Scientist: The target is a DUF5659 domain-containing protein from Desulfuromonadia: MKTFETESIDLAAFLTAAGNPPTVYLKPNASRALFEFTETEELREAIVSYERGAALPAKKLLTTRSALYREASRVVREGGGR

The starting binder is a nanobody, numbered sequentially along its chain: QVQLQESGGGLVQPGGSLRLSCAASGFTINDYGMSWVRQAPGEGREWVSYIYPFIDFTYYADSVKGRFTIARDNVKNTLYLLMDSLKSDDTAVYYCARHRRGARGIKYDENYDVWGQGTQVTVSS

The two are predicted to dock like this:
């Protein structure tokens, strides 16, 4: 199965809160983390929902975003997949 | 001295239940993705379940969906695998493992940097 990747923490948080959690990694010599998702029909539908301004429970979204931000920061600080 | 130590394995009848525990020391379990991985005699390792750092998002192998539950207790710094409706095919040594931060993929053994010694689960009538 192919993957979908984004640097957008807002999109990643939405997708994660909608039930599609990512793997977070850093490409060699990059300064920003990537959020990698398995590309499924469910994921494609979630991306469309985000583009159309779909609503999610605010606390769930904000909590998820904070968790992803923390993970991304640690990946960058620790040099990623090494 | 980062360590993981599993416990709670044993002999159980088909249809029975067990709870496996994995005590972590030397690191905070909530800060890492964690998995259960099992190995039947003469078989390769089979990834079973994963829980995301900080939030309770979980993944399961198709063979265990609806029967197994991964959970963590941050007060006790312990990971659990609650196993229900056990079948003979679940007989294996069960390991807990810490996902290496930034590694791509949760199902590959090389992406885990800390492993426990394993606990035996045997399902037989």
């Amino acid at each position: 199965m192919k993957t979908f990747e984004t640097e957008s923490i807002d999109l990643a948080a939405f997708l994660t809160a909608a039930g599609n959690p990512p793997t977070v990694y850093l490409k060699p010599n990059a300064s920003r983390a990537l959020f990698e998702f398995t590309e499924t029909e469910e994921l494609r539908e979630a991306i469309v929902s985000y583009e159309r301004g779909a609503a999610l429970p605010a606390k769930k979204l904000l909590t998820t975003r904070s968790a992803l931000y923390r993970e991304a920061s640690r990946v960058v600080r620790e040099g990623g997949g090494r | 001295q980062v360590q993981l130590q599993e416990s709670g394995g044993g002999l159980v009848q088909p249809g029975g239940s067990l709870r496996l525990s994995c005590a972590a020391s030397g690191f905070t379990i909530n800060d890492y993705g964690m998995s259960w991985v099992r190995q039947a005699p003469g078989e390769g390792r089979e990834w079973v379940s994963y829980i995301y750092p900080f939030i309770d998002f979980t993944y399961y192998a198709d063979s265990v969906k609806g029967r197994f539950t991964i959970a963590r207790d941050n007060v006790k710094n312990t990971l659990y695998l609650l196993m229900d409706s056990l079948k003979s095919d679940d007989t294996a040594v069960y390991y807990c493992a810490r996902h290496r931060r930034g590694a791509r993929g949760i199902k590959y053994d090389e992406n885990y940097d800390v492993w426990g010694q394993g606990t035996q689960v045997t399902v037989s009538s």

Colleague: Every structure and binding effect we discuss is a computational prediction, not a measurement.

Scientist: In the binder's CDR2, Y52 rests on target P21, P22 and L68, and F54 on target R70. Is Y52→L/F54→G worth making?

Colleague: Probably, yes. A large gain in binding is predicted, making this the best design so far. L52 keeps target P22, while G54 only grazes the surface. Binder P53, I55 and Y59 gain contacts with target E71, T64 and N20, respectively, so removing bulk may let the loop settle closer.

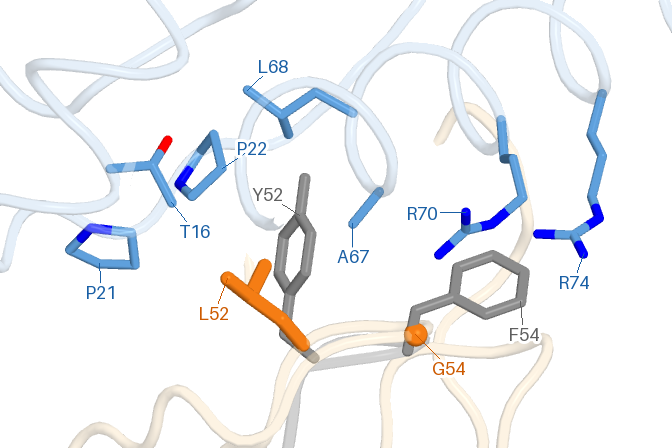
Y52→L/F54→G near target P21, P22 and R70, with old side chains gray, new ones orange and target residues blue. Here and below, any dashes link polar atoms that lie close in one sampled model; the text goes by what most predictions agree on, which may be fewer bonds.

Scientist: In that design, L52 touches target P22, Y59 covers target G19 to P21, and CDR3's R104 forms salt bridges with target E5 and E36. Better or worse after L52→V/Y59→F/R104→Y?

Colleague: Much worse, by prediction, with no reliable bound structure. Tyrosine cannot replace those salt bridges, which may contribute.

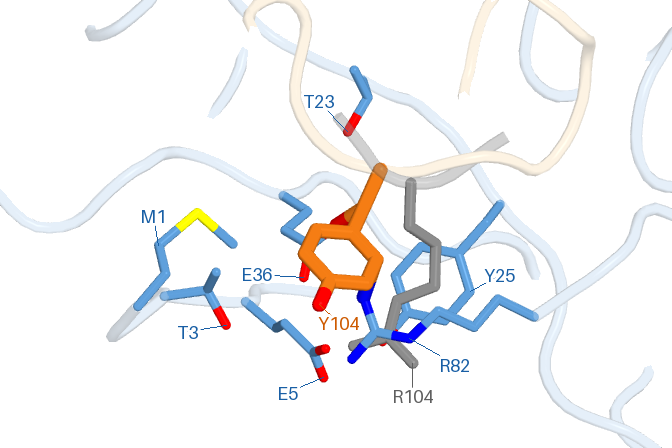
R104→Y beside target E5, Y25 and E36.

Scientist: What is the impact of L52→W/R101→Y/A103→L? Binder L52 meets target P22, R101 pairs with target E71 and E78, and A103 skims target T23 and V24.

Colleague: Predicted binding drops sharply, and the mutant's placement is uncertain. Lost charge pairing or crowding by the larger side chains could be responsible.

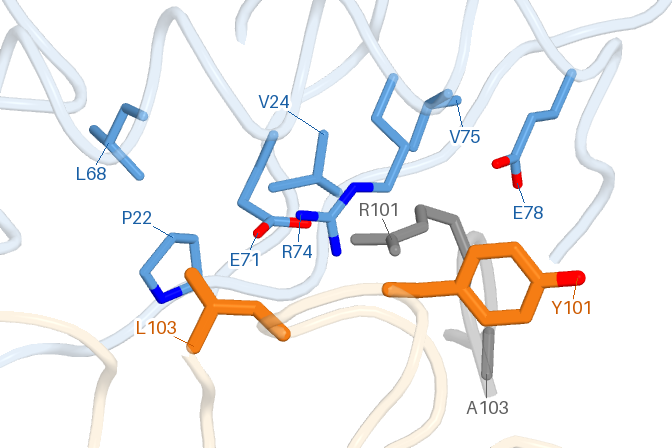
R101→Y/A103→L near target V24, E71 and E78.

Scientist: Binder G102 lies lightly against target V24, Y25 and V75, and I106 contacts target P21. Is G102→Y/I106→L worthwhile?

Colleague: Probably not; binding is predicted to fall steeply. No dependable complex emerges, so it is only a guess that a ring fits poorly in glycine's place.

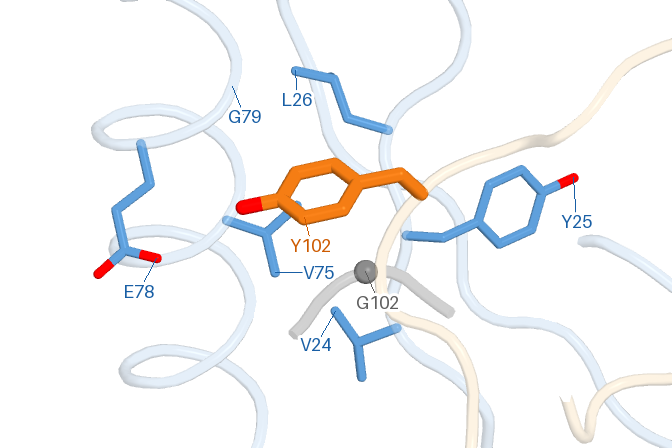
G102→Y among target V24, Y25 and V75.

Scientist: Would binding be better or worse with Y59→M/R101→K/R104→S? Binder Y59 covers the target's G19 to P21 loop, and the arginines pair with target glutamates.

Colleague: Far worse, the prediction says, and the contacts are unresolved. Lysine preserves the charge at 101, but serine removes it at 104, a plausible cost.

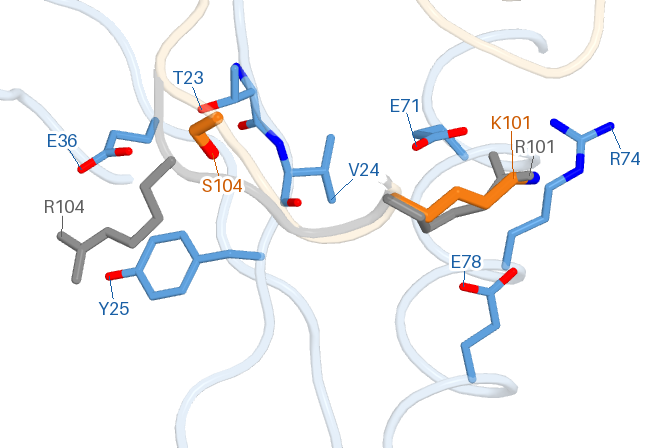
R101→K/R104→S overlaid on the earlier design's pose, near target E36, E71 and E78.

Scientist: How does F57→L/H99→K/R104→K affect binding? Binder F57 contacts target T16, A17, K60 and T64, H99 meets target T23, and R104 bridges target E5 and E36.

Colleague: Predicted binding is about the same, so these substitutions are not kept. L57 retains target T16 and T64, and K99 retains T23. K104 lies against target Y25 and E36 and still pairs with E5, suggesting that another positive side chain can serve here.

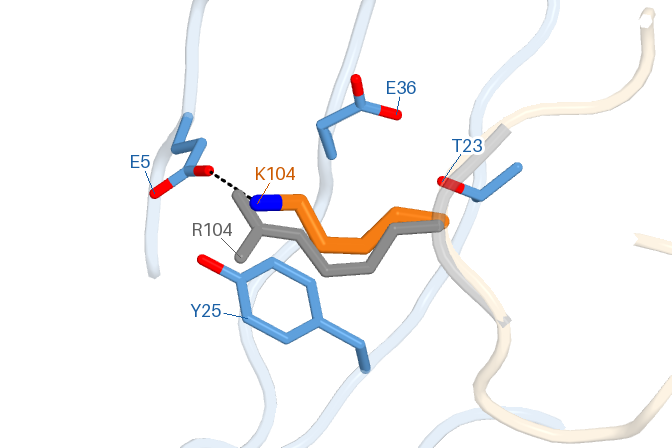
R104→K beside target E5, Y25 and E36.

Scientist: Starting again from binder F57, H99 and R104, with those same contacts, is F57→Q/H99→Q/R104→G worth trying?

Colleague: Probably not; much weaker binding is expected, with no trustworthy arrangement to inspect. Unlike the previous mutant, this gives up hydrophobicity at 57 and charge at 104, and either might matter.

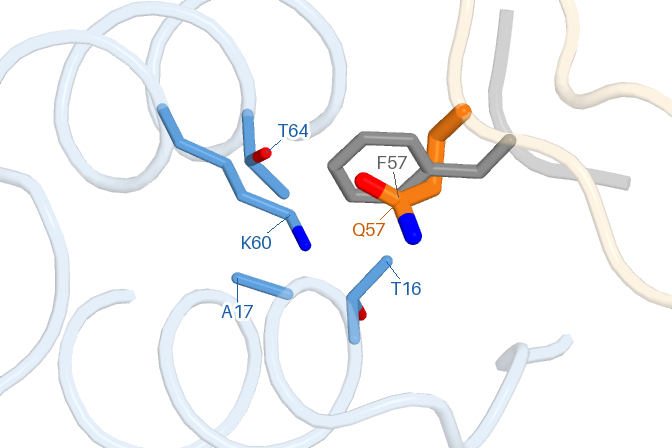
F57→Q near target T16, A17, K60 and T64.

Scientist: In CDR1, binder D31 forms a salt bridge with target R74, while R104 lies on target Y25 beside its glutamate partners. Better or worse with D31→S/R104→I?

Colleague: Considerably worse in the prediction. The binding geometry is unclear, but neutral replacements would forfeit salt bridges on separate parts of the target.

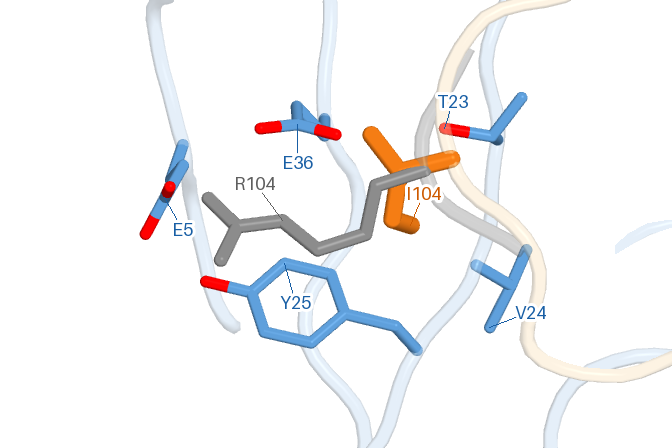
R104→I superimposed on the earlier design's pose, by target E5, Y25 and E36.

Scientist: Tell me the effect of F57→L/G102→Y/R104→G. Binder F57 sits by target T16 and T64, G102 brushes target V24, and R104 pairs with target E5 and E36.

Colleague: Computed binding decreases greatly, leaving no credible structure. L57 appeared in a tolerated mutant, so suspicion falls more on the CDR3 substitutions.

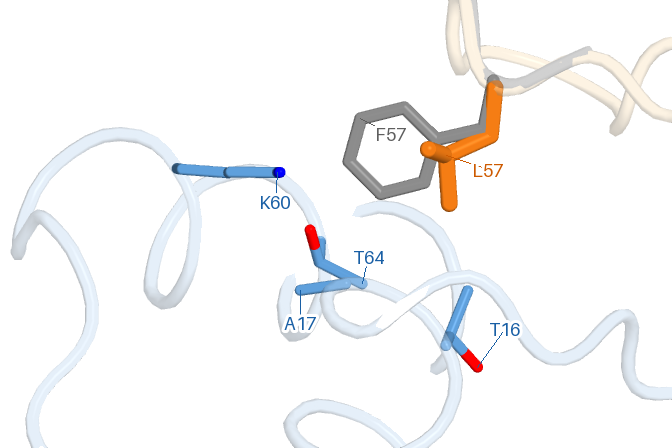
F57→L placed on the earlier design's pose, near target T16 and T64.

Scientist: Binder L52 touches target P22, F57 spans target T16 to its neighbours K60 and T64, and A103 grazes target T23. Any value in L52→I/F57→T/A103→L?

Colleague: Probably none; a large loss is predicted. Without a reliable model of the complex, the contacts cannot explain why.

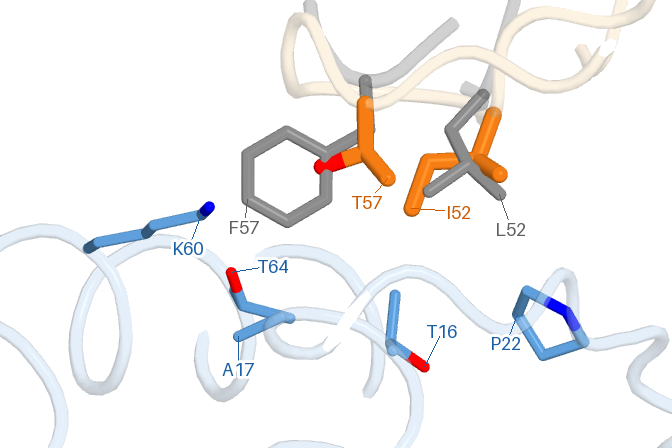
L52→I/F57→T near target T16, P22 and T64.

Scientist: Binder D31 pairs with target R74, and R101 with target E71 and E78. Does D31→W/R101→D bind better or worse?

Colleague: Much worse, as computed, with no clear placement. Aspartate at 101 would probably repel those glutamates, and tryptophan cannot keep the salt bridge to target R74.

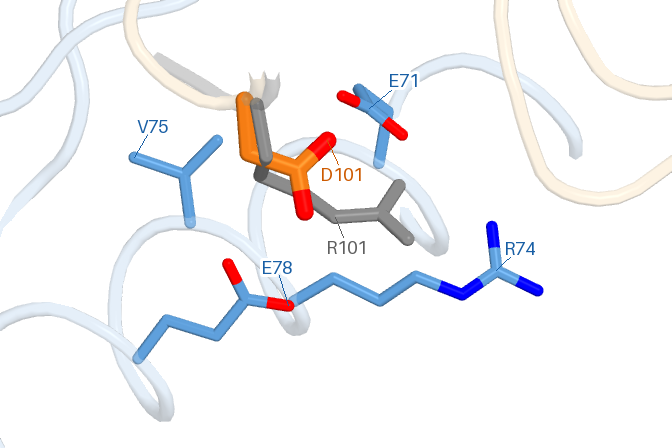
R101→D laid onto the earlier design's pose, beside target E71, R74 and E78.

Scientist: What does R101→G/G102→Y do? Besides its salt bridges, binder R101 leans on target R74 and V75, and G102 just reaches target V75.

Colleague: Predicted binding falls heavily, and the new contacts are uncertain. Glycine offers neither arginine's charge nor its reach, and the neighbouring tyrosine apparently cannot compensate.

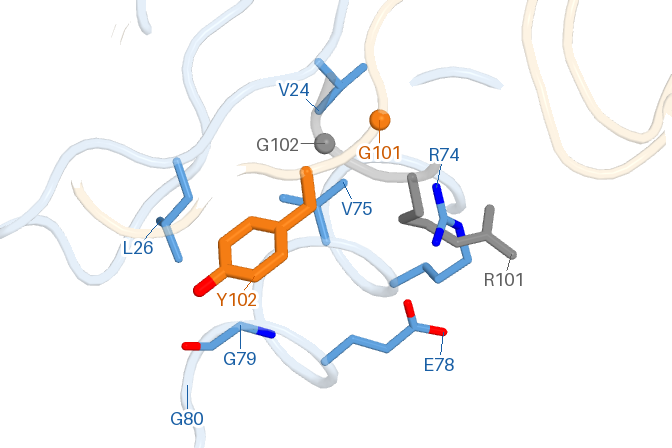
R101→G/G102→Y near target R74, V75 and E78.

Scientist: Is I55→V/F57→I/Y59→V worth it? Binder I55 contacts target T63, T64 and A67, F57 contacts target T16, A17, K60 and T64, and Y59 covers target G19 to P21.

Colleague: Probably, yes. A gain is predicted, and this becomes the best design so far. V55 keeps target A67, I57 keeps T16, and binder L52, I57 and V59 all meet target P21. Smaller hydrophobic side chains may gather better around that proline, though the contacts alone don't explain the gain.

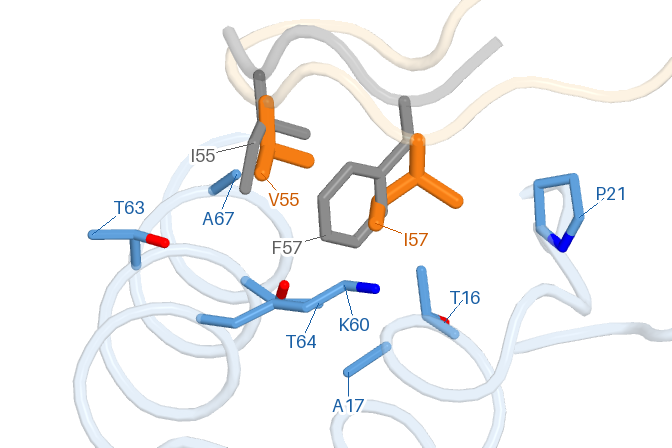
I55→V/F57→I near target T16, P21, T64 and A67.

Scientist: From there, binder G54 skims target A67 and R70, and V55 rests on A67. Better or worse after G54→F/V55→N?

Colleague: Far worse, according to the prediction. F54 lies against target A67 and R70, and N55 hydrogen-bonds to target T64, but binder D31 loses its packing against target R74. Partly burying a polar asparagine might be costly, or the ring might shift the binder.

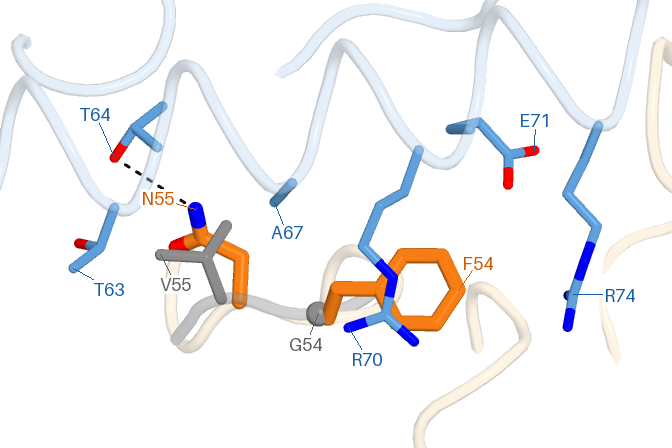
G54→F/V55→N beside target T64, A67 and R70.

Scientist: What is the impact of G54→Y/I57→L/V59→Y? Binder G54 hardly reaches target A67 and R70, I57 touches target T16 and P21, and V59 touches P21.

Colleague: Predicted binding increases, so this is now the best design so far. Y54 lies along target A67, R70 and E71 and hydrogen-bonds to R74. L57 contacts target T16 and T64, while Y59 covers target G19 to P21 and hydrogen-bonds to the T16 backbone. Tyrosine may suit these sites by adding a hydroxyl to ring packing, though no substitution can take sole credit.

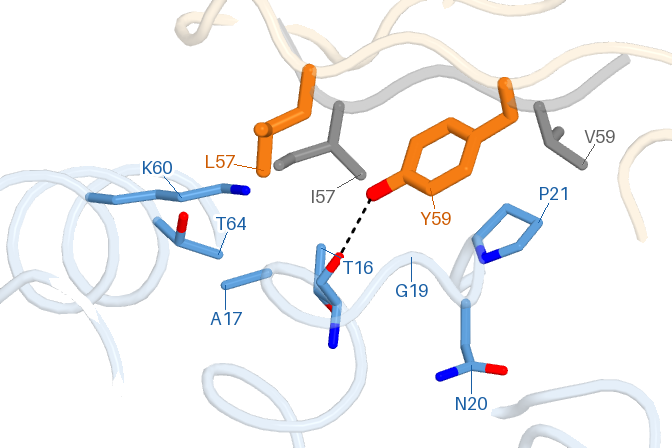
I57→L/V59→Y near target T16, G19, N20, P21 and T64.

Scientist: On that design, is R101→Y/G102→Y worthwhile? Binder R101 still pairs with target E71 and E78, and G102 brushes target V75.

Colleague: Probably not; binding is predicted to fall a long way. The tyrosines reach target V75, but the salt bridges from 101 vanish, as does binder Y54's hydrogen bond to target R74. New hydrogen bonds to R74 from binder D31 and Y32 seem insufficient compensation.

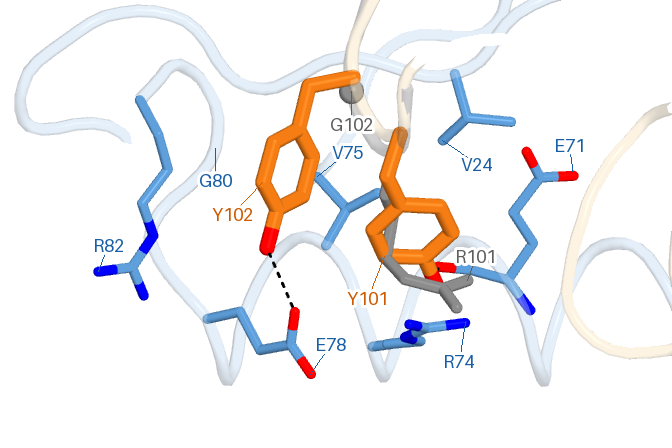
R101→Y/G102→Y near target E71, R74, V75 and E78.

Scientist: Binder Y54 hydrogen-bonds to target R74, A103 grazes target T23 and V24, and G105 makes a backbone hydrogen bond with T23. Better or worse with Y54→V/A103→M/G105→T?

Colleague: Much worse, as modelled. V54 and M103 make little contact, and T105 meets target P28 without the T23 bond. Binder I106 also leaves target P21. Valine may be too short, and replacing glycine may reshape CDR3.

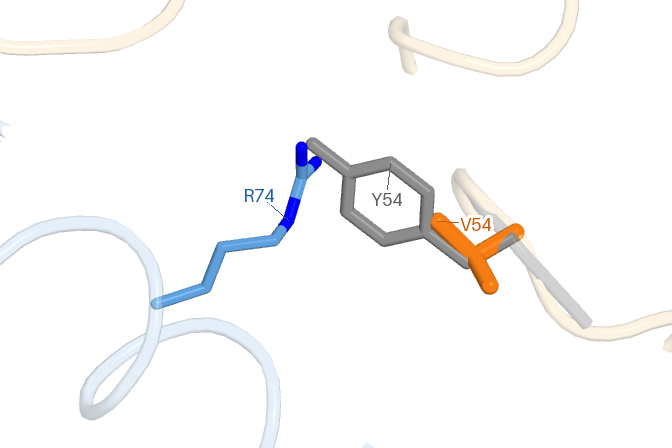
Y54→V beside target R74, with the old binder overlaid on the new pose.

Scientist: How does L57→I/R101→E/G105→E change binding? Binder L57 touches target T16 and T64, R101 bridges target E71 and E78, and G105 bonds to target T23.

Colleague: Expected binding decreases sharply. I57 shifts to target K60. E101 pairs with target R74 but sits near target E78, and E105 approaches target E36. Repulsion is the likelier cause, since I57 appeared in an improved design.

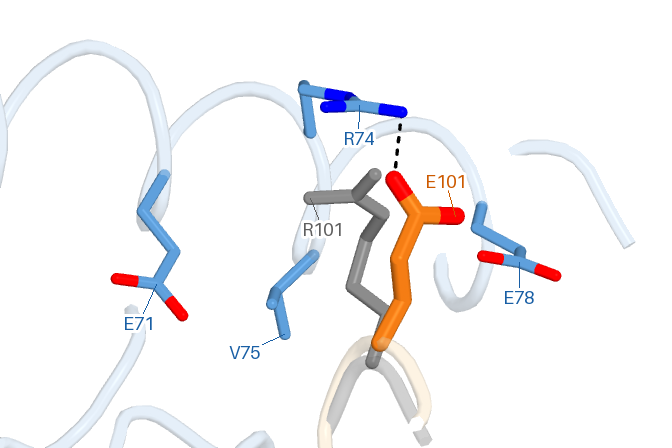
R101→E among target E71, R74, V75 and E78.

Scientist: Is L52→N/Y59→F/R101→Y worth making? Binder L52 rests on target P22, Y59 bonds to the target's T16 backbone, and R101 pairs with target E71 and E78.

Colleague: Probably not; a large decline is predicted. N52 scarcely meets target P22, F59 keeps its packing but lacks the hydrogen bond, and Y101 trades salt bridges for a hydrogen bond to target R74. Each loss could contribute.

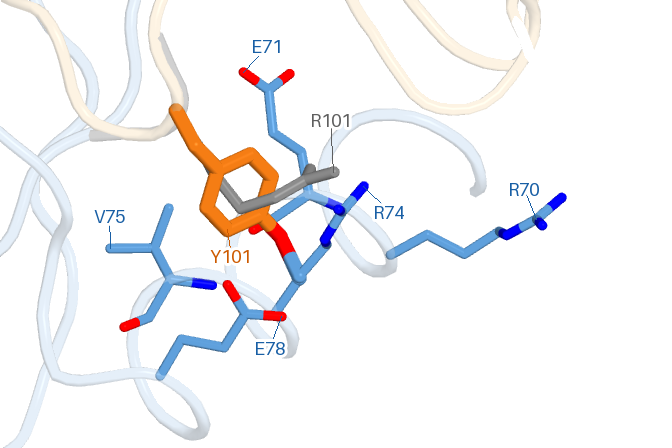
R101→Y beside target E71, R74 and E78.

Scientist: Which design comes out best overall?

Colleague: The one carrying Y52→L/F54→Y/I55→V/F57→L, predicted to bind far better than the start, with a confidently modelled interface: QVQLQESGGGLVQPGGSLRLSCAASGFTINDYGMSWVRQAPGEGREWVSYILPYVDLTYYADSVKGRFTIARDNVKNTLYLLMDSLKSDDTAVYYCARHRRGARGIKYDENYDVWGQGTQVTVSS

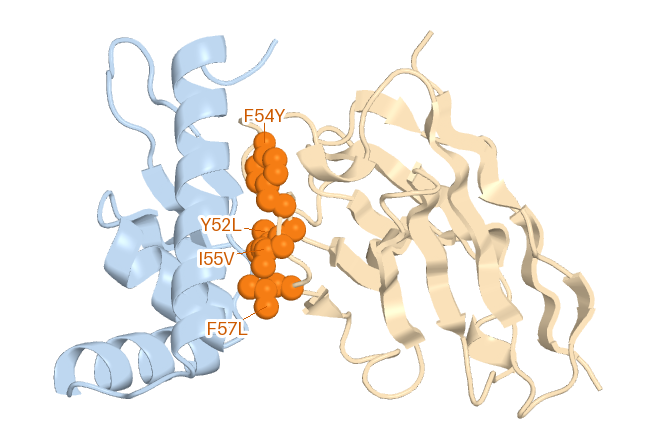
The final complex, with the target pale blue, the binder pale orange and side chains that differ from the start as orange spheres.

Scientist: So what does this target want from a binder?

Colleague: The predictions favor positive side chains in CDR3 facing the target's acidic patches: R101 at helical E71 and E78, and R104, or perhaps lysine, at E5 and E36 on the strands. They also favor keeping binder 102, 103 and 105 small, with H99 and G105 against target T23 and I106 against target P21.

In CDR2, they favor modest aliphatic side chains at 52, 55 and 57, against target P22, A67 and the T16 and T64 patch, respectively. Tyrosines at binder 54 and 59 add packing and hydrogen bonds to target R74 and the T16 backbone.

They argue against neutral or acidic residues at binder 101, losing the charge at 104, bulk at the small CDR3 positions, and polar replacements for the aliphatic CDR2 residues. Because every mutant combines substitutions, each single-position preference remains an inference.